Q: What surface does this nanobody cover on its target, the molybdopterin synthase sulfur carrier subunit from a Phycisphaerae bacterium?

The target is: MAGDNITCTVLLFAKAAEVFGKRETQLTLPVQSTGNDLFGLLSEQVPEFAQLKCTCAIAVNKTLCSFETPIEDKAVVAILPPVSGG

The starting nanobody is: QVQLQQSGGGLVQAGGSLRLSCAASGRTDDIYVTGWFRQAPGKEREFVGGILWDYGYPTYADSVRGRFTISRDDAKATVYLQMNSLKPEDTAVYYCATDYDYDREPDSDEYDIWGQGTQVTVSS

Folding the sequences together gives this model.
Amino acid sequence: MAGDNITCTVLLFAKAAEVFGKRETQLTLPVQSTGNDLFGLLSEQVPEFAQLKCTCAIAVNKTLCSFETPIEDKAVVAILPPVSGG
Amino acid sequence: QVQLQQSGGGLVQAGGSLRLSCAASGRTDDIYVTGWFRQAPGKEREFVGGILWDYGYPTYADSVRGRFTISRDDAKATVYLQMNSLKPEDTAVYYCATDYDYDREPDSDEYDIWGQGTQVTVSS
Repeated sequence: MAGDNITCTVLLFAKAAEVFGKRETQLTLPVQSTGNDLFGLLSEQVPEFAQLKCTCAIAVNKTLCSFETPIEDKAVVAILPPVSGG
Repeated sequence: QVQLQQSGGGLVQAGGSLRLSCAASGRTDDIYVTGWFRQAPGKEREFVGGILWDYGYPTYADSVRGRFTISRDDAKATVYLQMNSLKPEDTAVYYCATDYDYDREPDSDEYDIWGQGTQVTVSS
């Protein structure tokens, strides 16, 4: 009995948290959604977020992944901006 | 509190390699990022690269990209800077530093705790 959707927790770090306005949010996505889809949904909520995609990495359950990687139900997804020194 | 102990460094010929270590002790669970910096005499300190601890995600300054690699050993709470293809302009005192606050504004990348520094000298 597969549902049509998954739910995941998104953790937002540093610049990503500042731009989005939260450190954490919950998303509901269709089954087989990827990091690209997740990032798109975040960008629909906060349009300025779209500019971060080219500089951020994504991790699913603390494992760095490509944006094409499917997200499993109940995954914890982290959006990781690059480290800077100032 | 966290303390950072650096090791490695020394004198090496151009084209050579060195590995620097930055071992953290104390309360290491909350470390967000460890950065590497360097400062040559008479110059401003510059960012070399850094790594997000929980994710093992490294970032590099353009001047070292492709030559330096940052990695971490969770069991030893240690971050490494592997420096390959060294050039005389890499000569500097290298510092590691940590920051706990991932909620800070993007412009606020100041690091809270600093290692003691280690000299790297690259001869021609």

A: It covers a largely hydrophobic patch of strands, nearby loops and the C-terminal tail. With each chain numbered sequentially, binder L52, Y55 and Y57 in CDR2 gather around target L80, while framework F37 and F47 meet the tail. The structures and binding effects here are all computed, with nothing measured in an assay.

Q: Does E105K, in CDR3, improve recognition of the target?

A: No, predicted recognition is about the same, so the starting design remains the current lead. The glutamate only grazes target E18, whereas the lysine makes a backbone hydrogen bond with target R23. Binder R104 replaces Y102 against target F13, and binder D103 loses its salt bridge to target R23, so gains and losses may cancel.

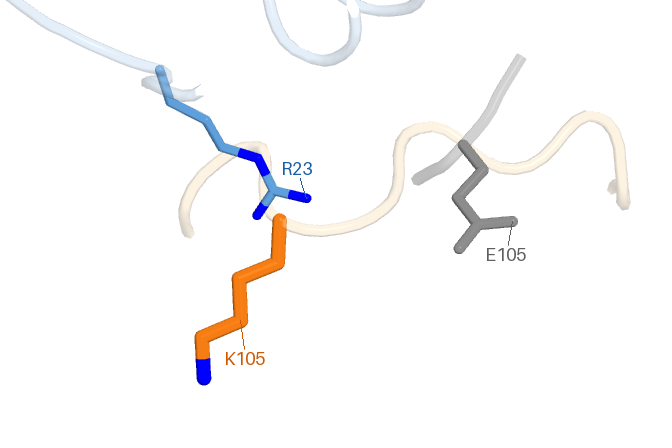
E105K near target R23, with the old binder laid onto the new pose, the old side chain gray, the new one orange and target residues blue. Each close-up shows one of several predicted models, with close polar atoms joined by dashes; the text follows the consensus of the predictions, so the two can differ.

Q: How does binding shift, if at all, with D109G in CDR3?

A: It is predicted to shift downward. The aspartate has no steady target contact, and the variant cannot be placed reliably, so contacts do not explain the loss.

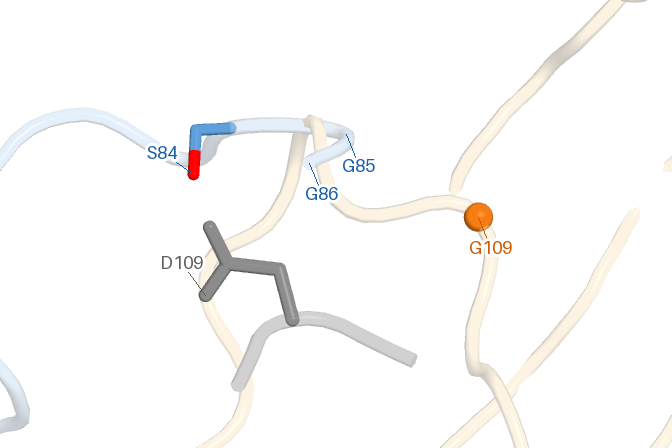
D109G near target S84, G85 and G86, with the variant laid onto the earlier pose.

Q: Do Y32D in CDR1 and Y111R in CDR3 make the association less stable?

A: No, modelled stability is about the same. Binder position 32 trades packing against target F13 for a salt bridge to target R23, while binder D103 loses its own bridge to that arginine. Binder position 111 gives up a faint touch on the tail. One charge pair seems to substitute for another.

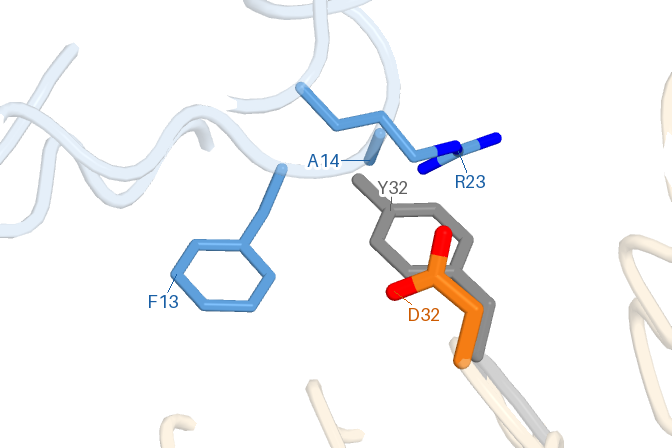
Y32D with target F13, A14 and R23, the old binder laid onto the new pose.

Q: Would one expect G56E with Y57R, both in CDR2, to bind less well than the current lead?

A: Yes, far weaker binding is expected. Binder G56 only brushes target L64, but Y57 lies against target A57, L64 and L80, and the variant finds no convincing pose. Charges probably suit this nonpolar patch poorly, though neither change can be blamed alone.

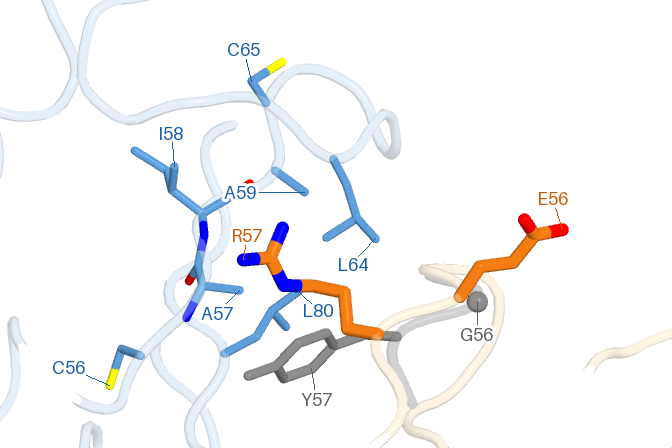
G56E and Y57R near target A57, L64 and L80, with the variant laid onto the earlier pose.

Q: I need a binder at least as good as the current lead. Does Y55R clear that bar?

A: No, it is predicted to fall far short. This CDR2 tyrosine rests against target F13, A59, K62, A78 and L80, and with arginine no dependable pose emerges. A ring likely fits that mostly hydrophobic surface better than a positive charge beside a lysine.

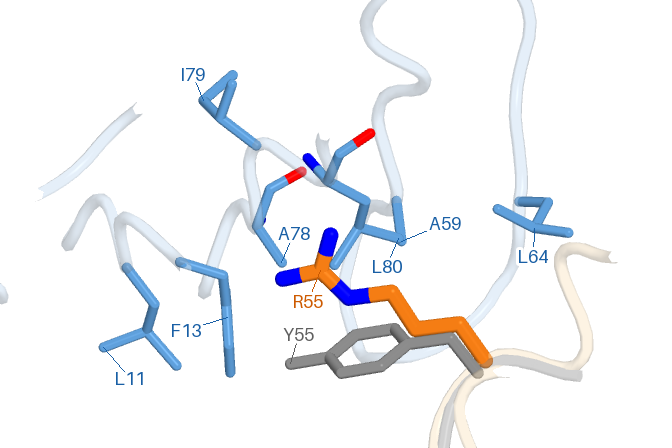
Y55R near target F13, A59, A78 and L80, with the variant laid onto the earlier pose.

Q: So if I introduce V33P in CDR1 and D109A in CDR3, does binding go down?

A: Yes, predicted binding drops. Binder V33 sits against target V83, binder D109 has no steady partner, and the variant's placement is uncertain. Proline might distort the loop, but the two effects cannot be separated.

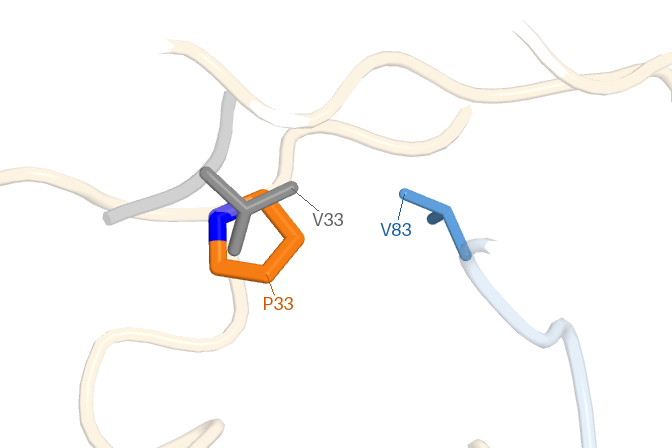
V33P beside target V83.

Q: Does L52Y, in CDR2, improve recognition?

A: Yes, predicted recognition improves greatly, and this becomes the current lead. Leucine touches target L80 and V83. Tyrosine keeps both, reaches target F13 and P81, and hydrogen-bonds to the P81 backbone, so it plausibly fills more space while anchoring its hydroxyl. Elsewhere, binder Y32 gains a hydrogen bond to the target A14 backbone, and CDR3 contacts rearrange, with binder D103 losing its salt bridge.

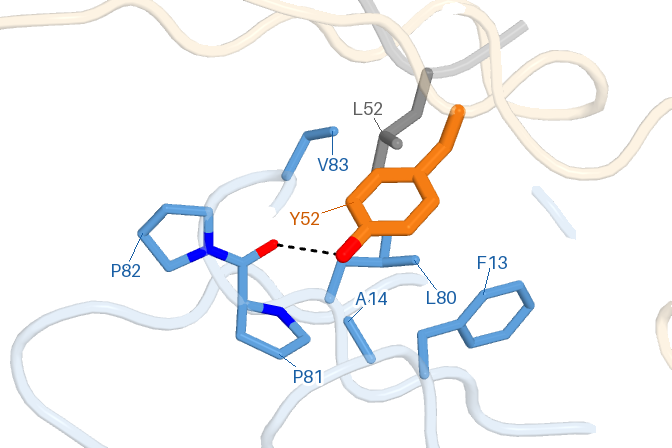
L52Y among target F13, L80, P81 and V83.

Q: With Y52 in place, which way does D109G move binding, if at all?

A: Downward, in the prediction. Here the aspartate rests against target A14, while glycine only skims target G86. Losing that packing may contribute, though the same change also hurt when there was no such contact to lose.

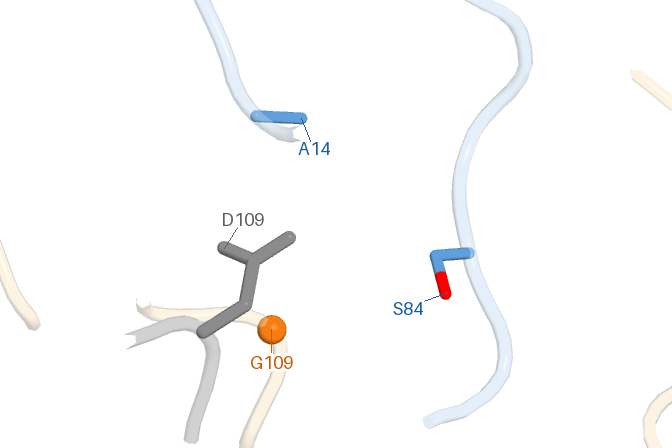
D109G with target A14 and S84.

Q: Does pairing D54V in CDR2 with S108D in CDR3 destabilize the association?

A: Yes, the modelled association is less stable. Valine packs against target K62, which the aspartate only approaches, and binder position 108 loses a glancing contact with target R23. Removing a negative charge near a lysine could cost more than the packing returns, but this pair alone cannot show that.

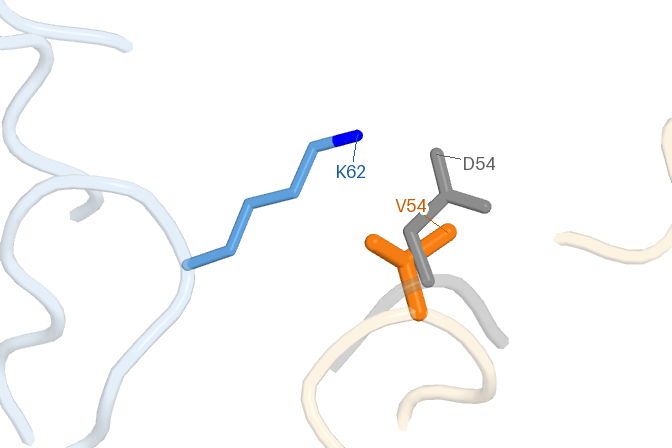
D54V beside target K62.

Q: Would one anticipate weaker binding from S108D alone?

A: No, comparable binding is expected. The serine's light touch on target R23 disappears at no apparent cost. That points to D54V as the damaging change in the previous pair.

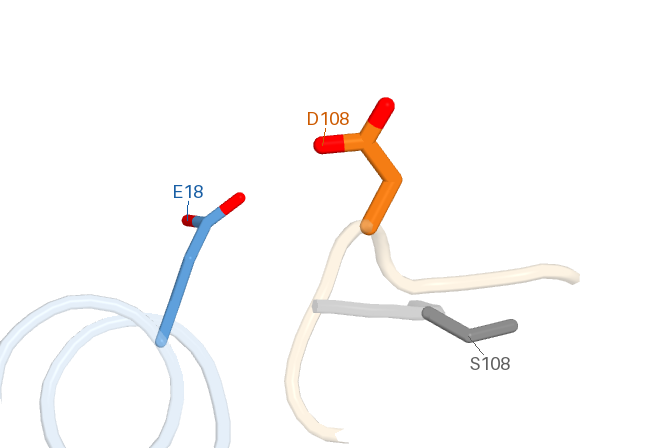
S108D with target E18.

Q: Is P106G, in CDR3, at least as good as the current lead?

A: Yes, it is predicted to match the lead, though it does not replace it. Proline lies against target A17, and glycine keeps no steady contact, suggesting that this packing is dispensable.

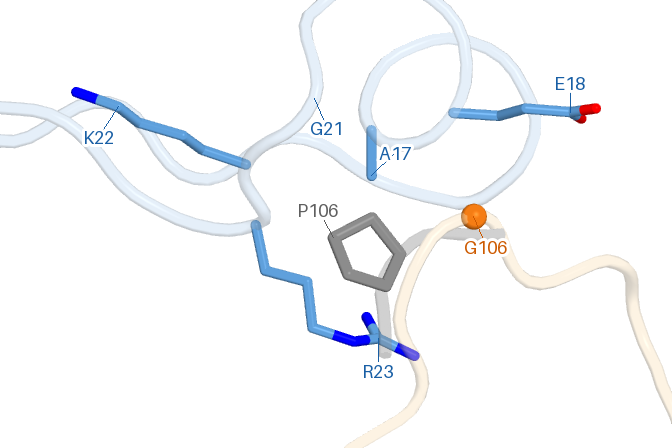
P106G near target A17, E18, G21, K22 and R23.

Q: If I put in E105Q, does binding go down?

A: No, computed binding holds steady. Both side chains merely graze target R23. Together with the earlier lysine, this suggests that charge matters little at this CDR3 position.

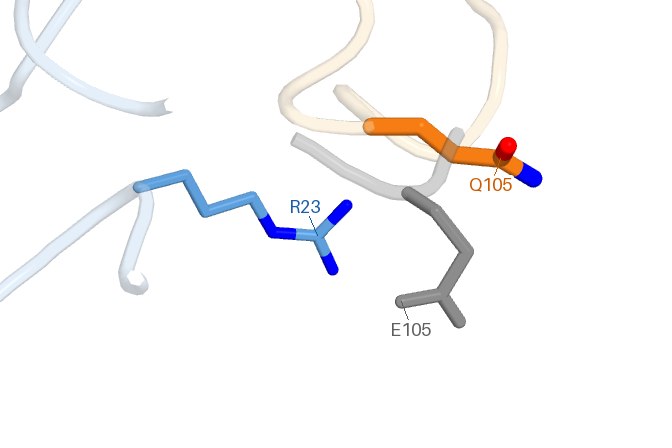
E105Q near target R23, with the old binder laid onto the new pose.

Q: Do S108D and D109G together improve recognition?

A: No, predicted recognition is essentially unaffected. Binder D108 has no steady contact, and position 109 exchanges packing on target A14 for light contact with the tail. Since D109G alone hurts, the neighbouring aspartate may compensate for the lost charge, although the contacts do not show how.

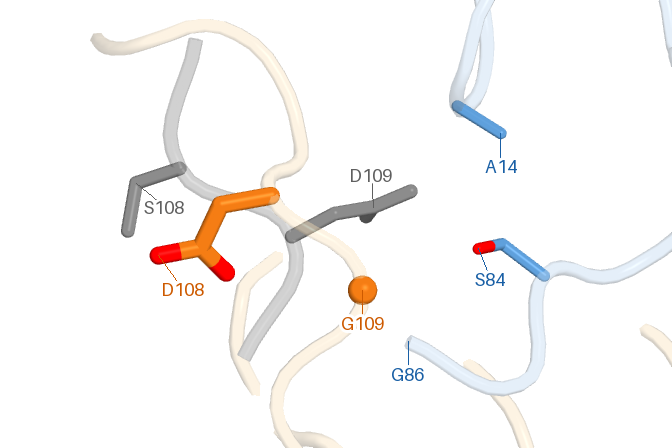
S108D and D109G with target A14, S84 and G86.

Q: Can you tell me how binding shifts, if at all, with G56D plus S108D?

A: It is predicted to shift upward, and both changes join Y52 in the current lead. Binder position 56, in CDR2, goes from no steady contact to brushing target L64, position 108 loses its touch on target R23, and binder T59 regains packing on target V83. S108D alone is neutral, which implicates G56D, at least in this pairing. Such modest contact changes leave the reason unclear.

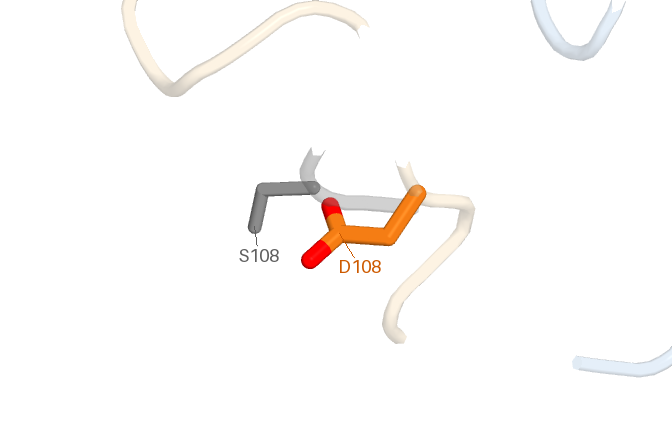
S108D, with no target residue close enough to be drawn.

Q: Does Y52R make the association less stable?

A: Yes, far less stable in the prediction. Arginine still lies against target F13 and L80, but loses target V83 and the hydrogen bond to target P81. Binder Y32 also lets go of target F13 and A14. A long, flexible side chain apparently cannot stand in for the ring and its hydroxyl.

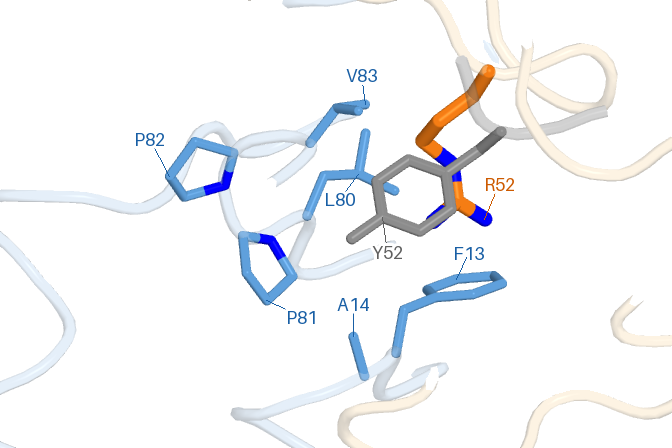
Y52R among target F13, L80, P81 and V83.

Q: Would one expect Y52L with P106W to bind less well than the current lead?

A: Yes, weaker binding is expected. Of the tyrosine's partners, leucine keeps only target F13. Tryptophan just skims target E18, whereas proline in this lead rests against target A17, G21 and K22. The loss fits the earlier preference for tyrosine over leucine, but either change could contribute.

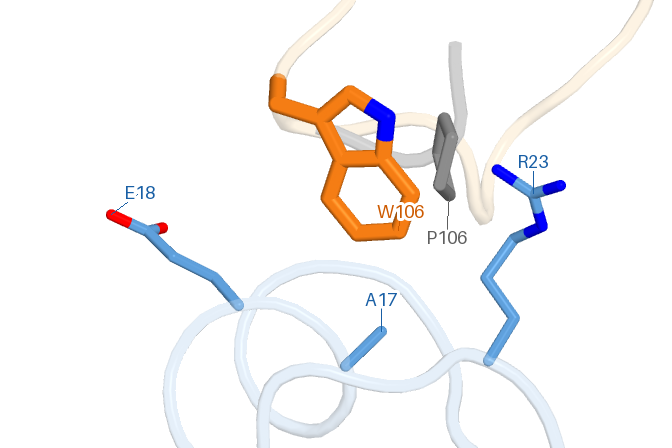
P106W near target A17, E18 and R23, with the old binder laid onto the new pose.

Q: I need to at least match the current lead. Does Y52N with T59G, both in CDR2, manage that?

A: No, predicted binding falls far short. The small asparagine scarcely reaches target L80 and V83 and lacks the bond to target P81. Glycine gives up the threonine's packing on target P82 and V83 and its hydrogen bond to the V83 backbone. Both changes probably loosen the hold on the tail, in unknown shares.

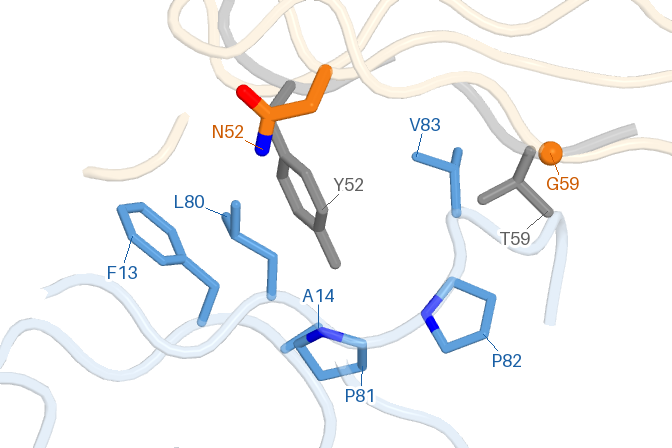
Y52N and T59G with target F13, L80, P81, P82 and V83.

Q: Which design comes out best overall?

A: The one carrying L52Y, G56D and S108D. It is predicted to bind far better than the start, with moderate confidence in its modelled interface.

Its sequence is: QVQLQQSGGGLVQAGGSLRLSCAASGRTDDIYVTGWFRQAPGKEREFVGGIYWDYDYPTYADSVRGRFTISRDDAKATVYLQMNSLKPEDTAVYYCATDYDYDREPDDDEYDIWGQGTQVTVSS

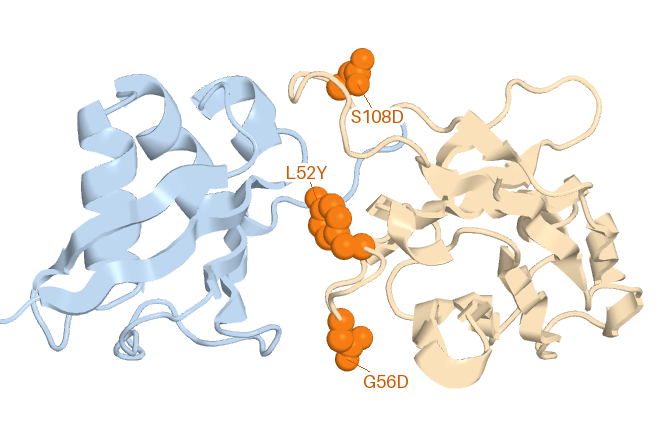
The whole final complex, with the target pale blue, the binder pale orange and the side chains that differ from the start as orange spheres.

Q: What does this target want from a binder?

A: The predictions favor aromatic side chains at binder positions 52, 55 and 57, covering the hydrophobic surface around target F13, L64 and L80. Tyrosine at 52 has the clearest support, combining packing with a hydrogen bond to the target backbone. Binder V33, F37, F47, T59 and Y111 hold the tail through packing and further bonds to its backbone, though their individual contributions are not isolated.

They also favor aspartate at binder position 54, near target K62, and at binder position 56, at least alongside D108. CDR3 tolerates the tested changes at 105 and 108 and glycine at 106, but glycine at 109 only when 108 is aspartate. Above all, the predictions argue against arginine in place of the CDR2 tyrosines, and against shrinking binder positions 52 and 59 together.